The target is a DUF1036 domain-containing protein from Actinomycetes, and the sequence used here may represent a single domain of it.

Target sequence: MGLTISNRYSARVYVAIGFSDDSCPNNTGPHIMGWWGIDPGGSALVYANDVNEYSPMWLYVAEAVDGVVWAGQHAAQVPNEAFNRCWSPGISGGYARGFRELYVGDNEDYTLTLTR

Starting design, a 73-residue minibinder: QFLIDTRPKTREGAIAVLEQFAEYLRKVDEENYKMAERVFRHAESGKINPGFLRLIAEGFRDNVIMAARRRAQ

Here is the predicted structure of the unmutated complex.
């Protein structure tokens, strides 16, 4: 079980995720973590437990080294370096990234495949 | 247009927004209804982080607004 990111794009991609767990206080947002670097054709297990334990909805943003992005409407300020924190109102610093929603269905595992 | 711009600030408010959006989606978008239904079940059990639930509810509100705009065209 777990969330796997599979890079089927032609360039190296860096991925950040957001998800619900019990590590973040009630007045903060989801747990957010990055960055996993994934070579073309590679994959990464970014979460090792049941992807449906807390919420079937996840967030992600992915950025290829060639400038292609997979992004969405949920903006947060995140650094270029590795991070592991709680999304909270009023976060500043870093660069704005738009996180995209990912619905994982009713499975215990899920693979997100990045393609062109 | 039946949804408003108010962003929920509490867990209870976010659940109420999800319920309203789920009822609407049952009528117009079965795929998104199934998604909303699963999120609602996790919210009822208290498993979804309240701040994340607020973001999810905002996403559903935005999707409904976009669908309403398409119908008005």
């Amino acid at each position: 079980m777990g969330l796997t990111i599979s890079n089927r794009y032609s360039a190296r991609v860096y991925v950040a995720i957001g998800f619900s767990d019990d590590s973040c206080p009630n007045n903060t947002g989801p747990h957010i973590m990055g960055w996993w670097g994934i070579d073309p054709g590679g994959s990464a297990l970014v979460y090792a437990n049941d992807v449906n334990e807390y919420s079937p909805m996840w967030l992600y943003v992915a950025e290829a080294v060639d400038g292609v992005v997979w992004a969405g409407q949920h903006a947060a300020q995140v650094p270029n370096e590795a991070f592991n924190r709680c999304w909270s109102p009023g976060i500043s610093g870093g660069y704005a990234r738009g996180f995209r929603e990912l619905y994982v269905g009713d499975n215990e595992d899920y693979t997100l495949t990045l393609t062109r | 247009q039946f949804l408003i711009d108010t962003r929920p600030k509490t867990r209870e408010g976010a659940i109420a927004v999800l319920e309203q959006f789920a009822e609407y989606l049952r009528k117009v978008d079965e795929e998104n209804y199934k998604m909303a239904e699963r999120v609602f079940r996790h919210a009822e059990s208290g498993k979804i982080n309240p701040g994340f639930l607020r973001l999810i509810a905002e996403g559903f509100r935005d999707n409904v607004i976009m669908a309403a705009r398409r119908r008005a065209q």

The target's site combines strand residues, including Phe19, Met57, Leu59 and Tyr103, with neighbouring loops, notably Cys24 to Pro30 and Asn52 to Pro56. The binder meets it mainly through its second and third helices and the loop joining them. Every structure and binding outcome described here is a computational prediction, not a measurement. Each variant is built from and compared with the working design, the best one so far.

## Variant 1: F52Y

F52Y is predicted to be harmful. The binder's Phe52, in the third helix, nestles among target residues Phe19, Ser20, Pro30, Met57, Trp58 and Leu59. With tyrosine, the binder cannot be placed reliably. The added hydroxyl may make the side chain too long for this largely nonpolar pocket.

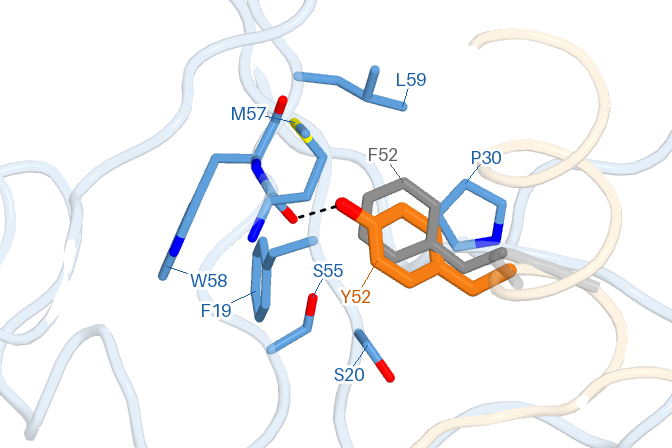
F52Y, with the old side chain in gray, the new in orange and target residues, including Phe19, Pro30 and Met57, in blue. Throughout, dashed lines are the polar contacts of just the one model drawn; the discussion ignores those that don't recur across predictions.

## Variant 2: H42Y/G59S

H42Y/G59S is expected to hurt. His42, in the binder's second helix, hydrogen bonds to the target's Asn52 backbone and rests against Tyr54, Ser55 and Pro56, while Gly59, in the third helix, only grazes the target. The variant has no dependable binding arrangement, and neither edit can be blamed alone.

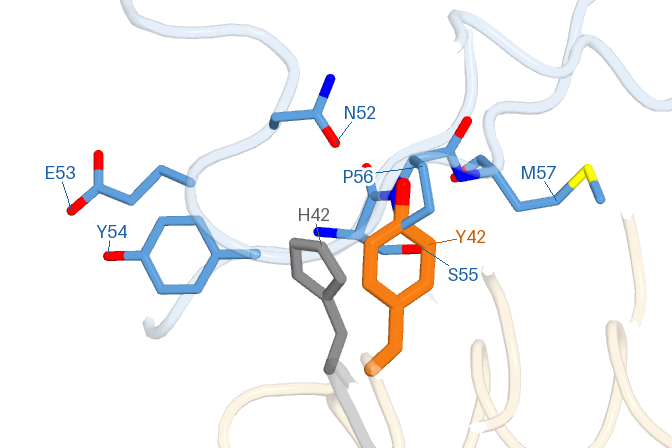
H42Y, overlaid on the earlier pose, beside target Asn52, Tyr54, Ser55 and Pro56.

## Variant 3: G59N

G59N is also predicted to be harmful. The binder's Gly59 lies just within reach of target Gln73, His74 and Glu101. There may be little room for a side chain here, although the variant's placement is too uncertain to show a clash.

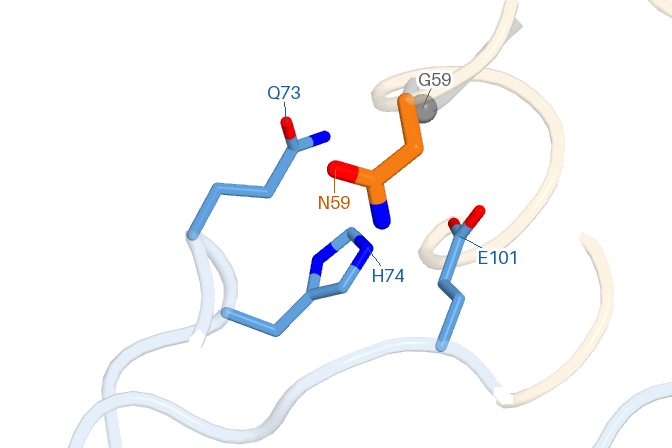
G59N, overlaid on the earlier pose, near target Gln73, His74 and Glu101.

## Variant 4: R38N/P50L

R38N/P50L is expected to help, and both edits enter the working design. In the second helix, Asn38 keeps arginine's contacts with target Pro56 and the Gly105 backbone, but hydrogen bonds to Tyr103 instead of Asn52. In the third, Leu50 still touches target Asn26 and adds backbone hydrogen bonds to it, plausibly because leucine has the amide hydrogen that proline lacks. Elsewhere, binder Asn49 loses bonds to target Ser20 and Cys24. Either edit, or both, could account for the gain.

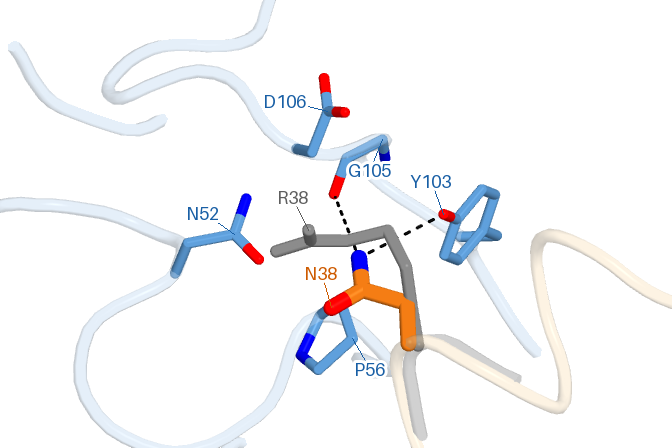
R38N among target Asn52, Pro56, Tyr103, Gly105 and Asp106.

## Variant 5: F40L

F40L is predicted to be very helpful and is carried forward. Neither side chain at this second-helix position touches the target consistently, although binder Asn49 regains its hydrogen bond to the target's Cys24 backbone. Leucine may let the helices settle more favorably, but the contacts do not explain so large a gain.

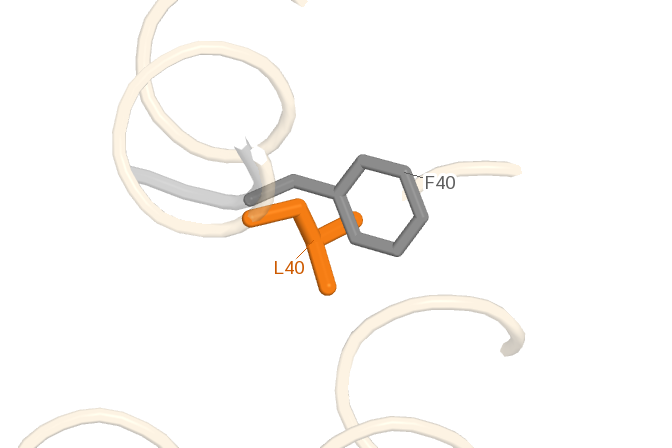
F40L, with no target residue near enough to be drawn.

## Variant 6: H42S

H42S is expected to hurt considerably. The binder's histidine hydrogen bonds to target Asn52 and covers Tyr54, Ser55 and Pro56, whereas serine only bonds to the Tyr54 backbone and touches Ser55. Binder Asn38 and Asn49 also lose contacts. Serine appears too small to span this loop.

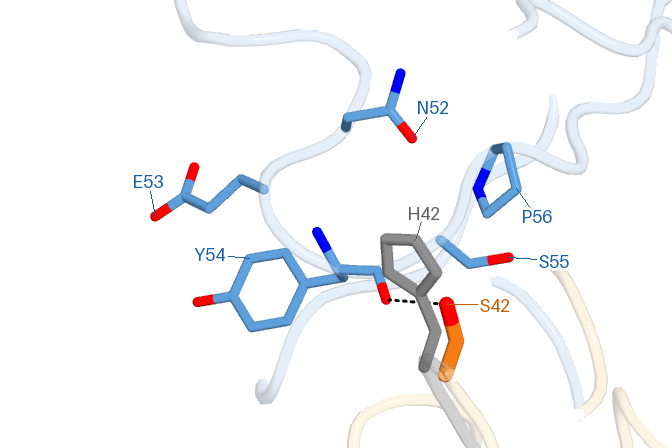
H42S against the target loop from Asn52 to Pro56.

## Variant 7: N38H

N38H is predicted to be harmless, but offers no gain and is not kept. Binder Asn38 at this stage hydrogen bonds to target Tyr103, Asp106 and the Gly105 backbone. Histidine bonds to Asn52 and Tyr103 and stays against Pro56, suggesting an even exchange of polar contacts.

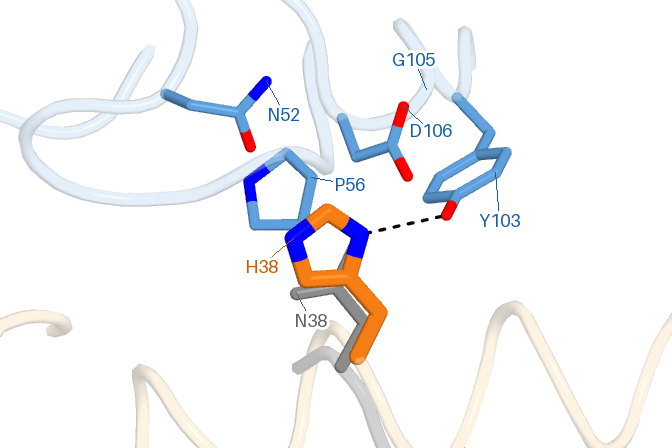
N38H with target Asn52, Pro56, Tyr103 and Asp106.

## Variant 8: N63R

N63R is predicted to be helpful and joins the working design. Asn63, in the binder's third helix, has no lasting contact with the target, but arginine forms a salt bridge with the target's Glu101. Its length and positive charge probably recruit a partner beyond asparagine's reach.

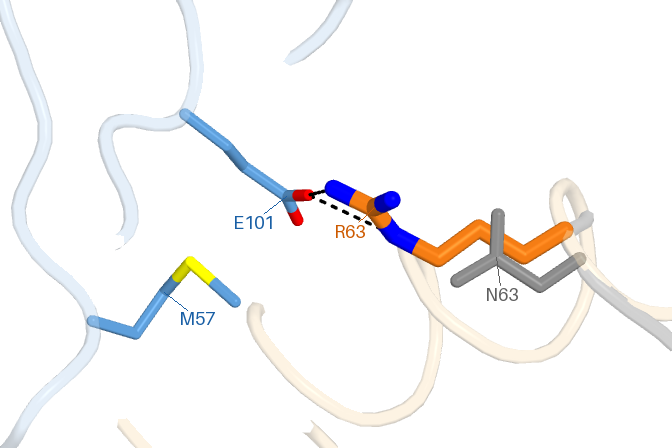
N63R near target Met57 and Glu101.

## Variant 9: R11D

R11D is expected to hurt. Arg11, in the binder's first helix, leans on target Asn26, while aspartate only brushes Asn26 and Asn27. Contacts elsewhere are both gained and lost, leaving no clear explanation for the decline.

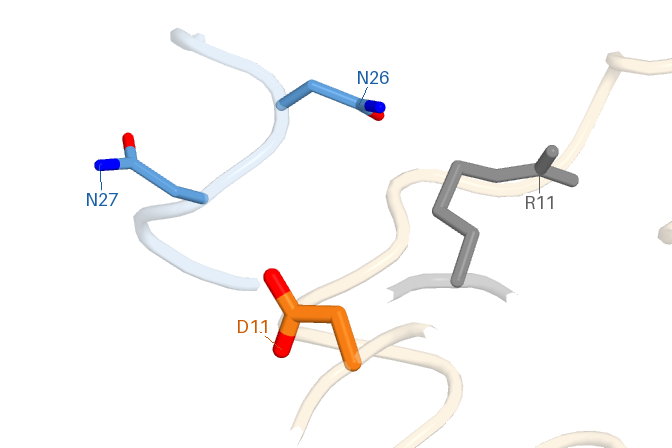
R11D near target Asn26 and Asn27, with the old binder overlaid on the new pose.

## Variant 10: R11N

R11N is expected to make little difference, so the binder keeps Arg11. Asparagine replaces arginine's packing against target Asn26 with a hydrogen bond to the same residue. A positive charge thus seems unnecessary here.

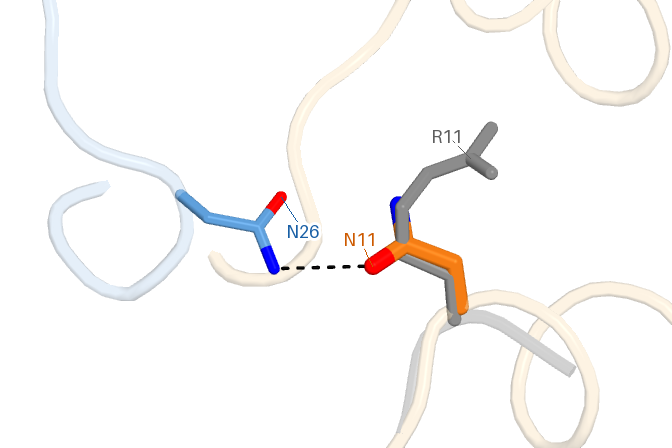
R11N beside target Asn26.

## Variant 11: R11E

R11E is predicted to be harmless and is not adopted. Glutamate gives up the contact with target Asn26 at no apparent cost. Neither negative charge nor loss of that contact is therefore enough to explain the aspartate result.

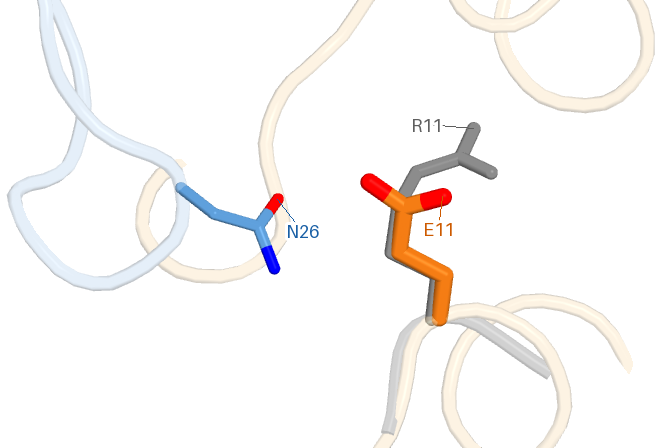
R11E and target Asn26.

## Variant 12: I48H/E58Q

I48H/E58Q is predicted to be very harmful. Ile48, in the binder's connecting loop, sits against target Ser55; histidine keeps that contact and adds hydrogen bonds to Ser55 and the Tyr54 backbone. Binder position 58, in the third helix, remains peripheral, near target His74. Meanwhile, binder Lys47 loses its backbone bond to target Ser20, and binder Asn49 and Phe52 lose contact with target Gly29. The new bonds may come at the price of a displaced loop, though the two edits cannot be separated.

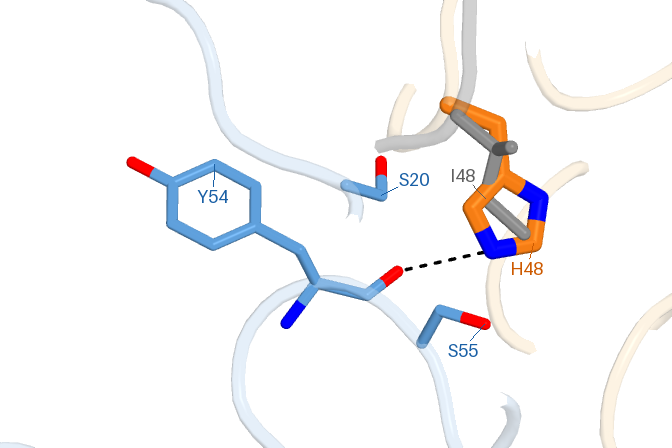
I48H with target Ser20, Tyr54 and Ser55.

## Variant 13: R41K

R41K is expected to be neutral and is not retained. Arg41, in the binder's second helix, scarcely reaches target Asp106, and lysine keeps the charge without any persistent contact. There seems to be little at stake here.

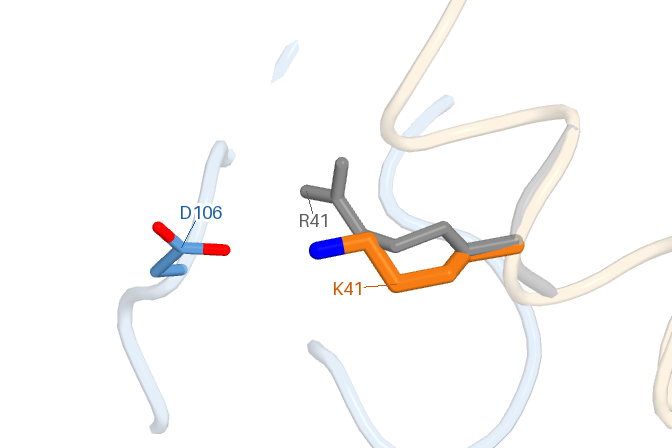
R41K near target Asp106.

## Variant 14: F60L

F60L is predicted to be harmless, leaving the working design unchanged. Phe60, in the binder's third helix, lies against target Met57, and the smaller leucine loses this contact. That nonpolar pairing apparently contributes little.

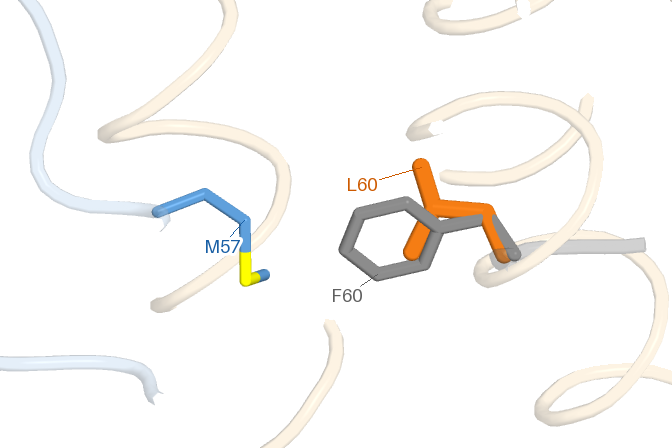
F60L beside target Met57.

## Variant 15: N38I

N38I is expected to hurt. Isoleucine touches target Pro56 and Asp106 but cannot reproduce asparagine's hydrogen bonds to Tyr103 and Asp106. Together with the tolerance of histidine, this suggests that the position favors a hydrogen-bonding side chain.

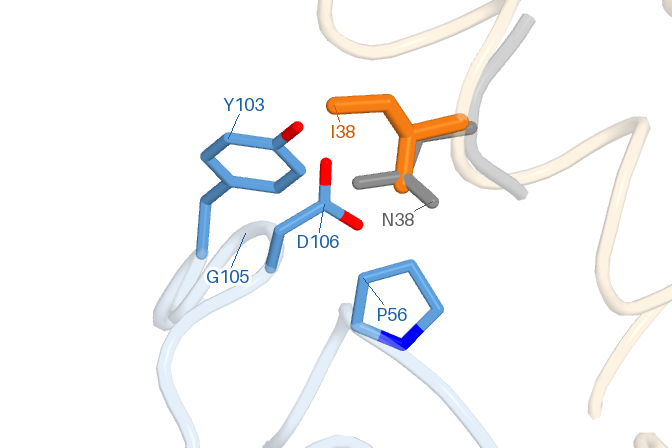
N38I among target Pro56, Tyr103, Gly105 and Asp106.

## Variant 16: R11L/I48S

R11L/I48S is predicted to be harmful. Binder Leu11 loses the contact with target Asn26, and binder Ser48 trades packing against target Ser55 for a bond to the Tyr54 backbone. The same contacts with target Ser20 and Gly29 disappear as in I48H/E58Q. This recurrence points toward position 48, although neither variant isolates it.

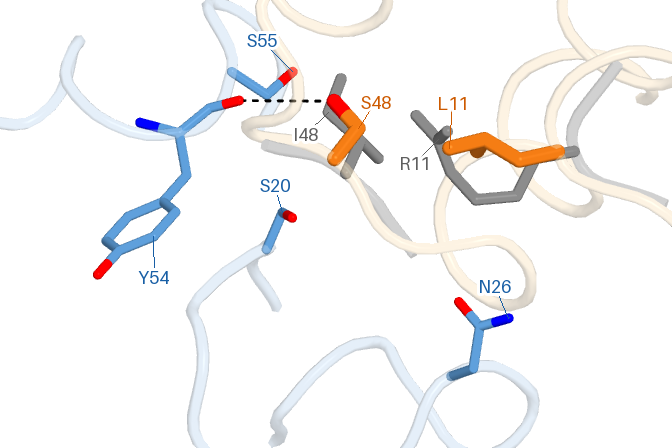
R11L/I48S with target Ser20, Asn26, Tyr54 and Ser55.

## Variant 17: F52H

F52H is expected neither to help nor to hurt, and the binder keeps Phe52. Histidine preserves contacts with target Phe19, Ser20, Gly29 and Pro30, loses Leu59 and adds a hydrogen bond to Ser20. Since a compact polar ring is tolerated, tyrosine's penalty more likely reflects size or geometry than polarity alone.

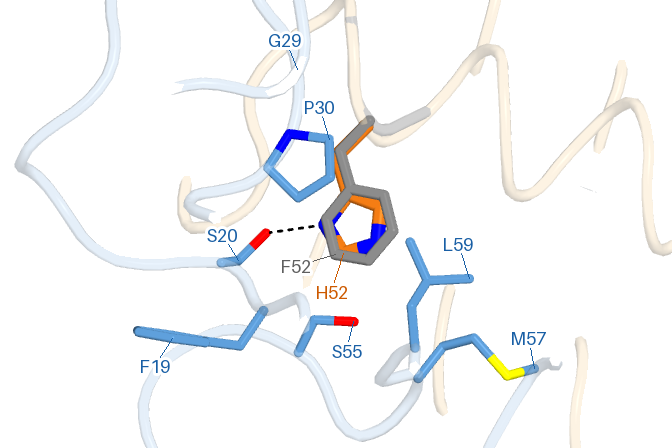
F52H among target Phe19, Ser20, Gly29, Pro30 and Leu59.

## The final design and its interface

The best design overall carries R38N/F40L/P50L/N63R. It is predicted to bind far better than the starting design, with a confidently modelled interface.

Final sequence: QFLIDTRPKTREGAIAVLEQFAEYLRKVDEENYKMAENVLRHAESGKINLGFLRLIAEGFRDRVIMAARRRAQ

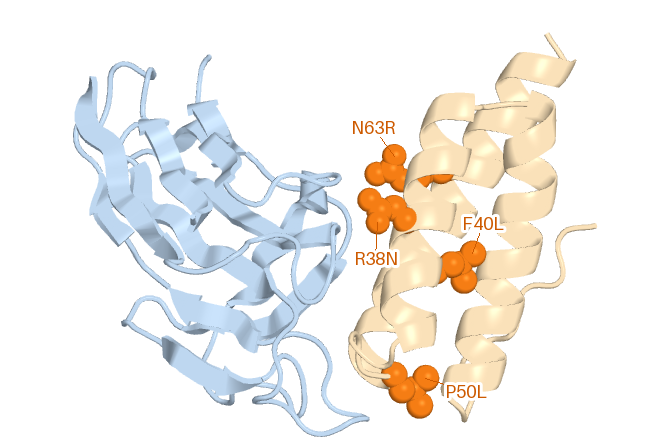
The final complex, with the target in pale blue, the binder in pale orange and side chains that differ from the start as orange spheres.

The predictions favor a compact ring, phenylalanine or histidine, at binder position 52 against target Phe19 and Pro30, and histidine at binder position 42 across the target's Asn52 to Pro56 loop. They also favor asparagine or histidine at 38, bonding to target Tyr103, and arginine at 63, paired with target Glu101. Leucine is strongly preferred to phenylalanine at 40, despite making no steady contact. Evidence from paired edits more tentatively supports binder Ile48 against target Ser55, and binder Leu50 with its backbone bonded to target Asn26.

Binder positions 41 and 60 tolerate the conservative edits tried, and position 11 accepts asparagine or glutamate. The predictions disfavor aspartate at 11, isoleucine at 38, serine at 42, tyrosine at 52, asparagine in place of Gly59 and, less certainly, polar replacements for Ile48.